User: The target is an HNH domain-containing protein from unclassified Caudoviricetes, possibly just one domain of it.

Target sequence: MKMEAIKIETLEEYFIVRNRGIEPLFHYNELELDHDLRIELQNKMFSNYLFGEEDIQAANNRFFRFVWDHKSHYCEECLKPLGDQFAAIYCSHILSRGAYPDMAHDPRNINLLCPACHAEWENGIRSRMLIYPKNKKIIYKLKKEYGKF

Starting antibody Fv, with heavy (HC) and light (LC) chains each numbered sequentially: VH: QVQLVQSGAEVKKPGSSVKVSCKASGGTFSNFAISWVRQAPGQGLEWMGGIIHYLGTTNYAQKFQGRVTITADESTSTAYMELSSLRSEDTAVYYCAREYRFYDPFINLDNGFIVIWGQGTTVTVSS VL: QSALTQPASVSASPGQSITISCTGTSSDIGYNDSVSWYQQHPGKAPKLLIFDVSYRKSGVSHRFSGSKSGNTASLTISGLQAEDEADYYCASLAENDIYVFGTGTKVTVL

The two are predicted to dock like this:
């Protein structure tokens, strides 16, 4: 069977193709290269490889702005409007950057949360939050794809 | 705690319309989704439609398309359901209910469930 | 859009376990994990028990559990008690953003 090659150059294109079930062809290999392709796109879009230097805070801000620009500006837990002005406090890592630095720039690893719900995910009882079942599936998928089990 | 308080019981004649209100107390409607579900005597729950206020979208079950109108008034934290061309089989308890909807383009997520139910409004249609 | 199929009734003695099935299609139960379960005592509004297939709402007894396989979801009530006598409904947020309820199951405690 002959499949049309789809060139993927951005994370937006990557997730559109993956969510529709179309295999990406950047490295023309299926699952293993699919992870590598995603990592390459993340680094290309948020980090600067060319001279080995990047301000970690600047990289994080580019990433958070990318997530902010592509998700509805409502708290995913309580549905409170977050407004139109970006703030990093709204971007809550599902798996912490400290424990899982290699997932820090994966857009699947972010909930948009109001400050109160952000604090609840960080320091509260996660199993009482309505986002908990969704986040458990994301955690499983991320750990599997990043080789953490 | 958010509570949903509905308007009182109504008795209507066939061919007329009814408009049921649903007021949120202890919170606001501006960041919620509201569903309307009815239950005829001795029967099961039947979804009629819903409004996702923060997205500005309204969906109706095919059975009620053209007869039901669902609206919301953010300034009063009140949702409304109007059912027109009433018939005897529209006799039922009508519930409003708050639902949660989750959309995430990076995980292709479209999840939802109904969290909080109003007390119900009995509508009786008789000649 | 067809209602999700549930058994009309289920009965058991106190302390026993029961399982209520909820069968739909690939367009609802099989489409995603937006499956929920509701308990309704006579004359009262429904109450959320389980959401996203298997997760209990805060305050719901651990005797209630949910699962799903293919196009069929299941609610299990273990250690059946008199207050569990009620009507039970499954629901799915189906493809095209419509809700579909199950036909309902009357649980009787003998």
């Amino acid at each position: 069977m002959k499949m049309e090659a789809i060139k993927i150059e951005t994370l937006e294109e990557y997730f559109i193709v993956r969510n529709r079930g179309i295999e990406p062809l950047f490295h023309y290999n299926e699952l293993e290269l699919d992870h590598d392709l995603r990592i390459e796109l993340q680094n290309k879009m948020f980090s600067n490889y060319l001279f080995g230097e990047e301000d970690i805070q600047a990289a994080n801000n580019r990433f958070f702005r990318f997530v902010w620009d592509h998700k509805s500006h409502y708290c995913e837990e309580c549905l409170k409007p977050l407004g139109d002005q970006f703030a990093a406090i709204y971007c809550s890592h599902i798996l912490s950057r400290g424990a899982y630095p290699d997932m820090a720039h994966d857009p699947r690893n972010i909930n948009l949360l109001c400050p109160a719900c952000h604090a609840e995910w960080e320091n509260g009882i996660r199993s009482r939050m309505l986002i908990y079942p969704k986040n458990k599936k994301i955690i499983y998928k991320l750990k599997k794809e990043y080789g953490k089990f | 705690q958010v509570q949903l308080v509905q308007s009182g019981a109504e008795v209507k004649k066939p061919g007329s319309s009814v408009k049921v209100s649903c007021k949120a107390s202890g919170g606001t409607f501006s960041n919620f989704a509201i569903s309307w579900v009815r239950q005829a005597p001795g029967q099961g729950l039947e979804w009629m439609g819903g409004i996702i206020h923060y997205l500005g979208t309204t969906n109706y079950a095919q059975k009620f398309q053209g007869r039901v109108t669902i609206t919301a008034d953010e300034s009063t934290s009140t949702a409304y359901m109007e059912l027109s061309s009433l018939r005897s089989e529209d006799t039922a308890v009508y519930y409003c209910a708050r639902e949660y909807r989750f959309y995430d383009p990076f995980i292709n997520l479209d999840n939802g469930f109904i969290v909080i139910w109003g007390q119900g409004t009995t509508v009786t249609v008789s000649s | 859009q067809s209602a999700l199929t549930q058994p009309a009734s289920v009965s058991a003695s106190p302390g026993q376990s029961i399982t209520i099935s909820c069968t739909g299609t690939s367009s609802d139960i099989g489409y995603n994990d937006s499956v929920s379960w509701y308990q309704q005592h006579p004359g009262k509004a429904p109450k959320l028990l389980i959401f996203d297939v298997s997760y209990r709402k805060s305050g719901v007894s651990h005797r209630f559990s949910g699962s799903k396989s293919g196009n069929t979801a299941s609610l299990t009530i273990s250690g059946l008690q008199a207050e569990d006598e009620a009507d039970y409904y499954c629901a799915s947020l189906a493809e095209n953003d419509i809700y579909v309820f199950g036909t309902g199951t009357k649980v009787t405690v003998l």

Expert: All structures and outcomes here come from computational predictions of the interface, and none is measured.

User: What does the first trial, LC aspartate 52 to valine, do?

Expert: It ranks far worse than the starting design, our parent sequence. LC Asp52, in CDR-L2, has no stable contact with the target, yet with valine the complex cannot be placed reliably. No lost contact accounts for this.

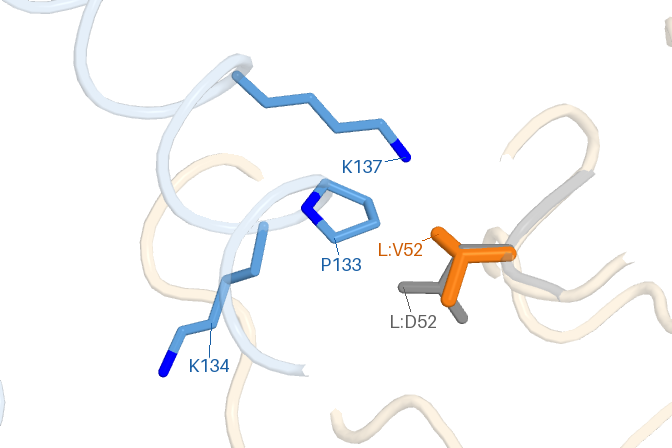
LC aspartate 52 to valine, overlaid on the parent's pose near target Pro133, Lys134 and Lys137, with the old side chain gray, the new one orange and target residues blue. In every panel, a dashed line is a polar contact in that particular model; the text counts only contacts that most of the models share.

User: And HC leucine 109 to lysine?

Expert: The calculation strongly disfavors it. HC Leu109, in CDR-H3, makes no consistent contact, and the variant has no dependable binding geometry. A positive charge near target Lys134 may be unwelcome, but that is an inference.

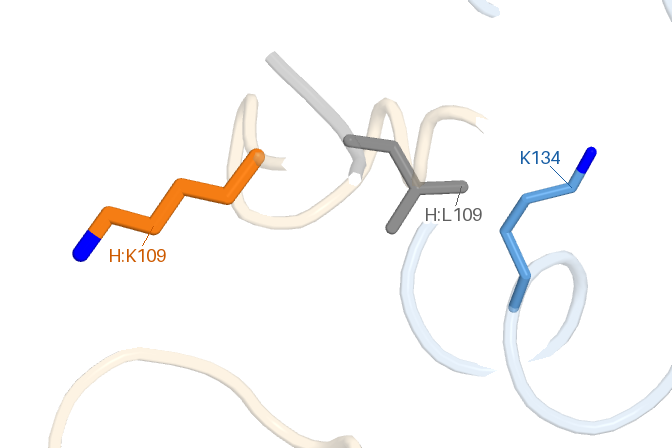
HC leucine 109 to lysine, overlaid on the parent's pose beside target Lys134.

User: How about HC isoleucine 107 to leucine together with HC leucine 109 to histidine?

Expert: Predicted affinity is much lower. In the parent, HC Ile107 of CDR-H3 rests against target Arg108 and Ile138, while the variant's placement is uncertain. Leucine moves the side chain's branch point and histidine adds a polar ring, and either could be responsible.

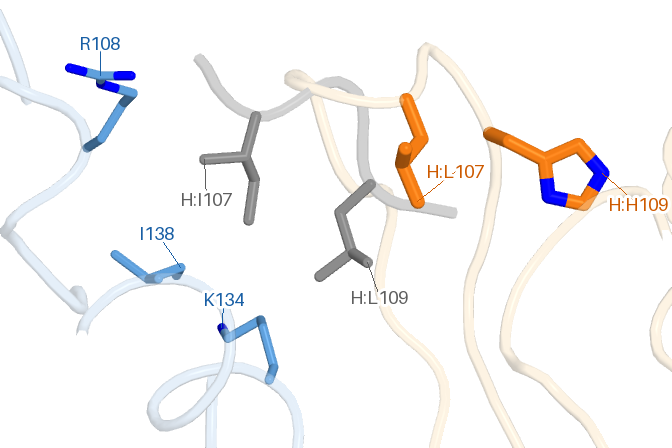
HC isoleucine 107 to leucine and leucine 109 to histidine, overlaid on the parent's pose with target Arg108, Lys134 and Ile138.

User: What about HC phenylalanine 32 to tyrosine with LC aspartate 52 to proline?

Expert: The pair ranks worse. Neither HC Phe32, in CDR-H1, nor LC Asp52 touches the target steadily in the parent, and the variant has no trustworthy docked position. The contacts cannot say whether the added hydroxyl or the proline matters.

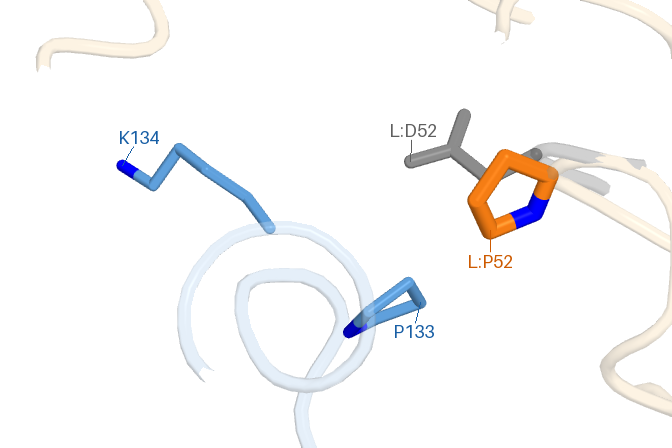
LC aspartate 52 to proline, overlaid on the parent's pose near target Pro133 and Lys134.

User: And LC aspartate 52 to leucine alone?

Expert: By the model, it is far less likely to bind, and again no clear arrangement emerges. Valine, proline and leucine all remove a negative charge, so the aspartate may complement the target's lysine-rich helix from a distance, or help shape CDR-L2.

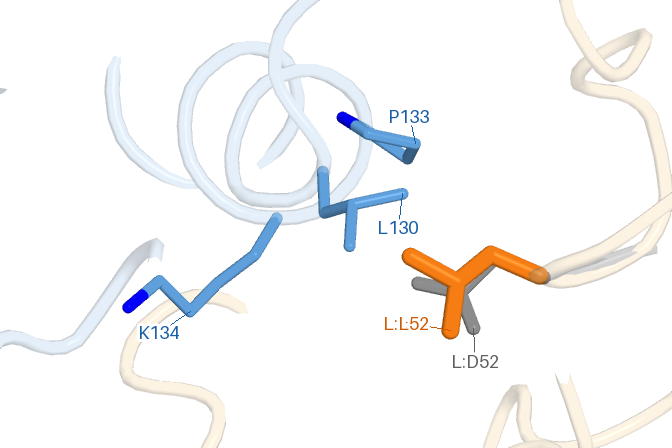
LC aspartate 52 to leucine, overlaid on the parent's pose near target Leu130, Pro133 and Lys134.

User: What happens with HC tyrosine 100 to asparagine plus HC arginine 101 to tyrosine?

Expert: The ranking is about the same, so the parent sequence stays. Both sit in CDR-H3. HC Tyr100 only grazes target Leu79, and Asn100 grazes Leu130 instead. HC Arg101 has no regular partner, whereas Tyr101 lies against target Lys134. The antibody shifts, bringing HC Asn31 and Phe102 to target Ser72, and HC Phe32 to Leu79. These added contacts yield no net predicted gain.

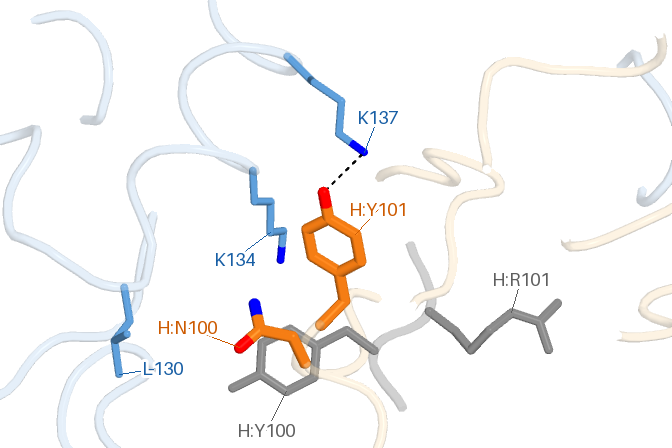
HC tyrosine 100 to asparagine and arginine 101 to tyrosine, with the parent overlaid on the new pose near target Leu130, Lys134 and Lys137.

User: What does HC aspartate 104 to asparagine do?

Expert: It is predicted to impair binding severely. HC Asp104, in CDR-H3, forms a salt bridge with target Lys71, though it also lies near the like-charged Glu76. Asparagine has a similar shape but no charge, and the complex becomes poorly defined. This suggests the attraction to Lys71 outweighs any repulsion from Glu76.

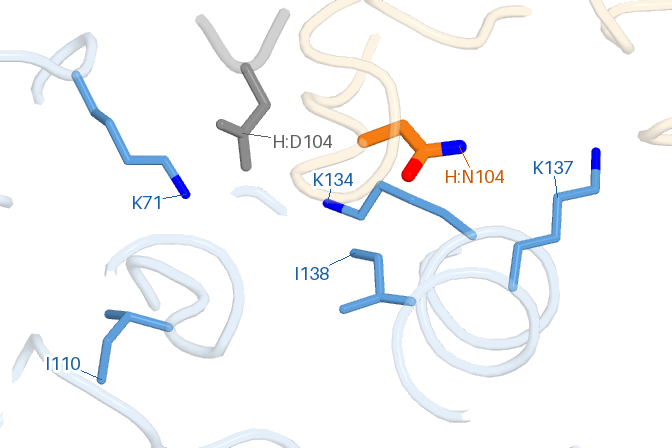
HC aspartate 104 to asparagine, overlaid on the parent's pose with target Lys71, Ile110, Lys134, Lys137 and Ile138.

User: How does HC isoleucine 107 to valine fare?

Expert: It ranks far better and becomes the parent sequence. HC Val107 keeps the contacts with target Arg108 and Ile138, while the antibody settles differently. HC Asn31 meets target Ser72, HC Tyr100 hydrogen-bonds to the Glu76 backbone, and HC Leu109 reaches Lys137. Valine retains isoleucine's branching next to the backbone with one carbon fewer, which may let the loop seat more closely.

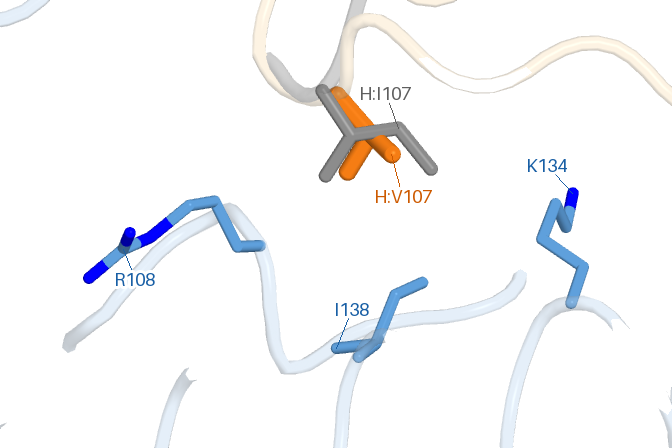
HC isoleucine 107 to valine, with target Arg108, Lys134 and Ile138.

User: From there, what about HC tyrosine 100 to lysine?

Expert: Predicted affinity drops sharply. Lysine preserves the hydrogen bond to the target's Glu76 backbone and the contact with Leu130, but gives up tyrosine's packing against Glu76 and Leu79. HC Phe102 also loses target Tyr74. In this pose, a flexible, charged chain probably fills the space between the leucines less well than a ring.

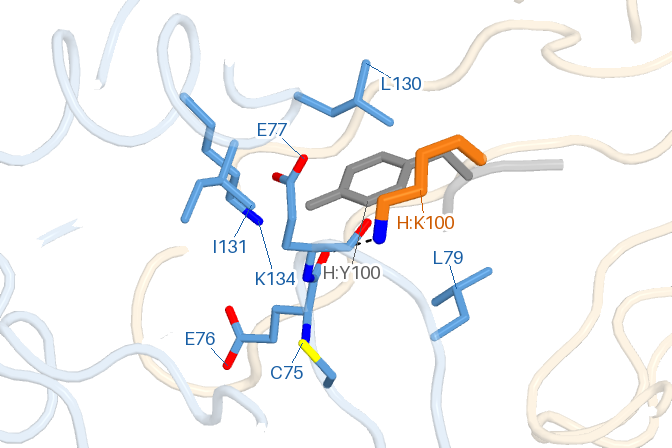
HC tyrosine 100 to lysine, among target residues including Glu76, Leu79 and Leu130.

User: And HC tyrosine 100 to histidine?

Expert: The calculation favors it, and it joins Val107 in the parent sequence. HC His100 no longer packs against target Glu76, but keeps the backbone hydrogen bond and touches both Leu79 and Leu130. Target Lys134 gains a salt bridge with HC Asp104 and a contact with HC Val107. The smaller ring may preserve the useful contacts while letting its neighbors adjust.

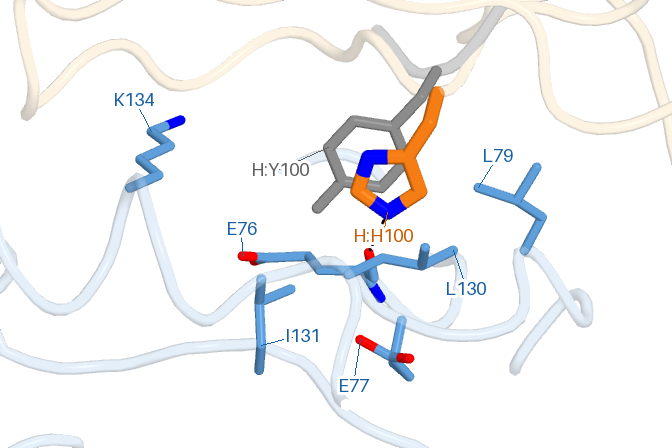
HC tyrosine 100 to histidine, among target residues including Glu76, Leu79, Leu130 and Lys134.

User: What about HC phenylalanine 102 to glutamine with HC asparagine 108 to proline?

Expert: Together they are predicted to improve binding, and both CDR-H3 replacements carry forward. HC Phe102 lies against target Tyr74 and Glu76, whereas Gln102 contacts Ser72 and hydrogen-bonds to the Tyr74 backbone. HC Asn108 contacts target Asn19, while Pro108 just brushes Phe26 and Lys141.

Target Lys134 trades HC Asp104, Val107 and Leu109 for HC Asp110. HC Ile116 reaches target Leu79, and LC Ser58 forms a backbone-to-backbone hydrogen bond with target Arg128. Glutamine may suit the exposed backbone of the target loop, and proline may stiffen CDR-H3, but their contributions cannot be separated.

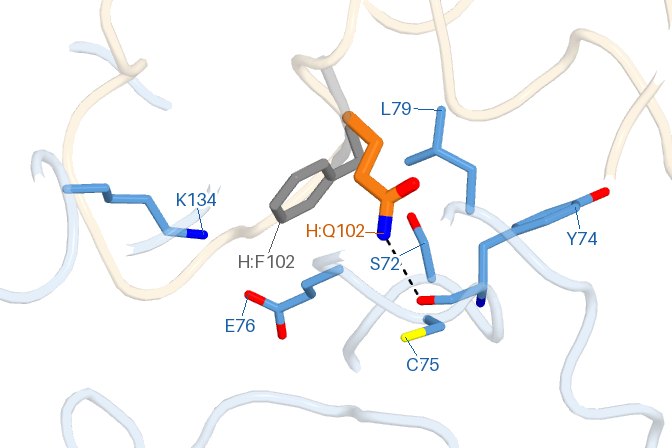
HC phenylalanine 102 to glutamine, among target residues including Ser72, Tyr74 and Glu76.

User: What comes of HC glycine 27 to serine plus LC tyrosine 55 to glutamate?

Expert: This variant ranks far worse. In CDR-H1, HC Ser27 makes fuller contact with target Tyr74 than glycine does, but HC Phe32 loses that residue. In CDR-L2, LC Tyr55 lies against target Tyr132 and Pro133 and hydrogen-bonds to Lys136, while glutamate keeps only Pro133. The hydrogen bonds from LC Ser58 and His62 to target Arg128 also disappear. Losing the ring is a plausible cause, though the serine may contribute.

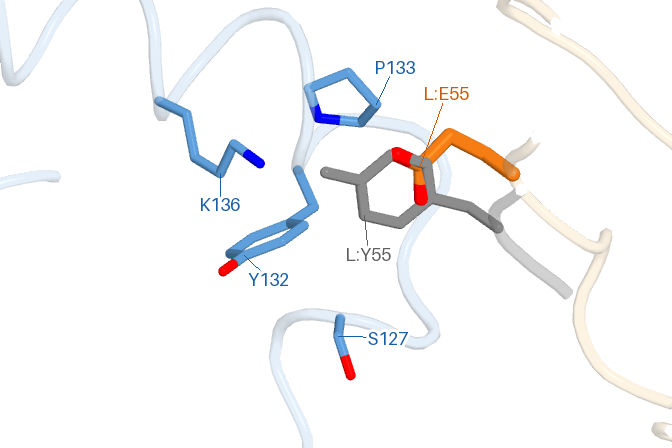
LC tyrosine 55 to glutamate, with target Ser127, Tyr132, Pro133 and Lys136.

User: What if HC histidine 100 goes back to tyrosine?

Expert: Predicted affinity is essentially unchanged, and the parent keeps histidine. Tyrosine makes the same contacts with the target's Glu76 backbone, Leu79 and Leu130, and adds a hydrogen bond to Lys134. That lysine exchanges HC Asp110 for HC Leu109. Histidine's earlier advantage thus seems to depend on the surrounding loop, since with Gln102 and Pro108 either ring serves.

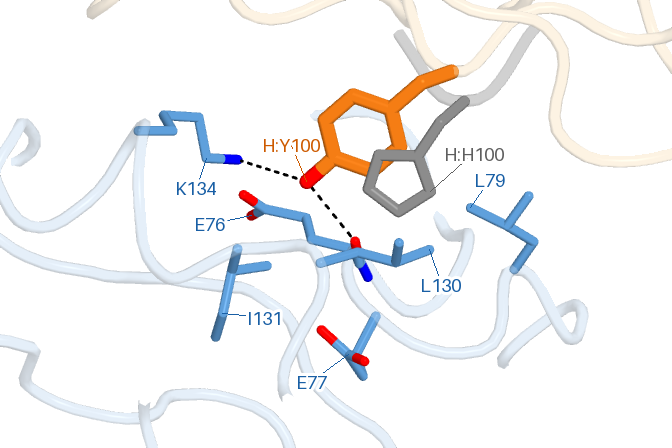
HC histidine 100 to tyrosine, among target residues including Glu76, Leu79, Leu130 and Lys134.

User: And HC glycine 26 to alanine with LC tyrosine 55 to proline?

Expert: The model makes this pair less likely to bind. HC Gly26, in CDR-H1, skims target Tyr74 and Pro81, and alanine settles against Pro81. LC Pro55 only lightly touches target Ser127 and Pro133, losing tyrosine's contacts with Tyr132 and Lys136. The light chain's hydrogen bonds to target Arg128 vanish again. This suggests Tyr55 helps position the light chain, although it is never replaced alone.

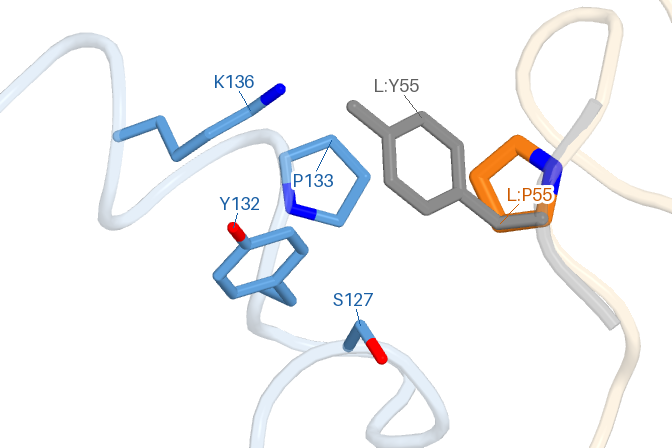
LC tyrosine 55 to proline, with target Ser127, Tyr132, Pro133 and Lys136.

User: Which design is best overall?

Expert: The one with HC His100, Gln102, Val107 and Pro108, all in CDR-H3. It ranks far better than the start, and its interface is predicted with confidence.

Final sequence: VH: QVQLVQSGAEVKKPGSSVKVSCKASGGTFSNFAISWVRQAPGQGLEWMGGIIHYLGTTNYAQKFQGRVTITADESTSTAYMELSSLRSEDTAVYYCAREHRQYDPFVPLDNGFIVIWGQGTTVTVSS VL: QSALTQPASVSASPGQSITISCTGTSSDIGYNDSVSWYQQHPGKAPKLLIFDVSYRKSGVSHRFSGSKSGNTASLTISGLQAEDEADYYCASLAENDIYVFGTGTKVTVL

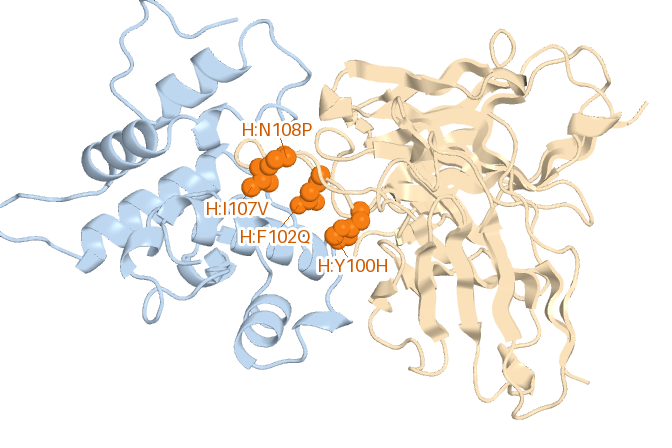
The whole final complex, with the target pale blue, the antibody pale orange and side chains that differ from the start as orange spheres.

User: What does this target want from a binder?

Expert: The predictions favor an acidic side chain at HC 104, paired with target Lys71, and a small branched hydrophobe at HC 107, against Arg108 and Ile138. Between them, HC Phe106 sits among target Phe15, Phe66, His70, Lys71, Pro107 and Arg108. It looks like an aromatic anchor, though no trial tests it.

In the final pose, HC 100 favors a ring that spans target Leu79 and Leu130 and hydrogen-bonds to the Glu76 backbone. Glutamine at HC 102 is favored in combination with proline at HC 108. Along the target's helix, the preferred design keeps LC Tyr55 against Tyr132, Pro133 and Lys136, with LC Ser58 and His62 holding Arg128 and HC Asp110 pairing with Lys137.

The calculations argue against neutralizing HC Asp104, placing lysine at HC 100 or 109, putting a hydrophobe at LC 52 and, less certainly, giving up the ring at LC 55.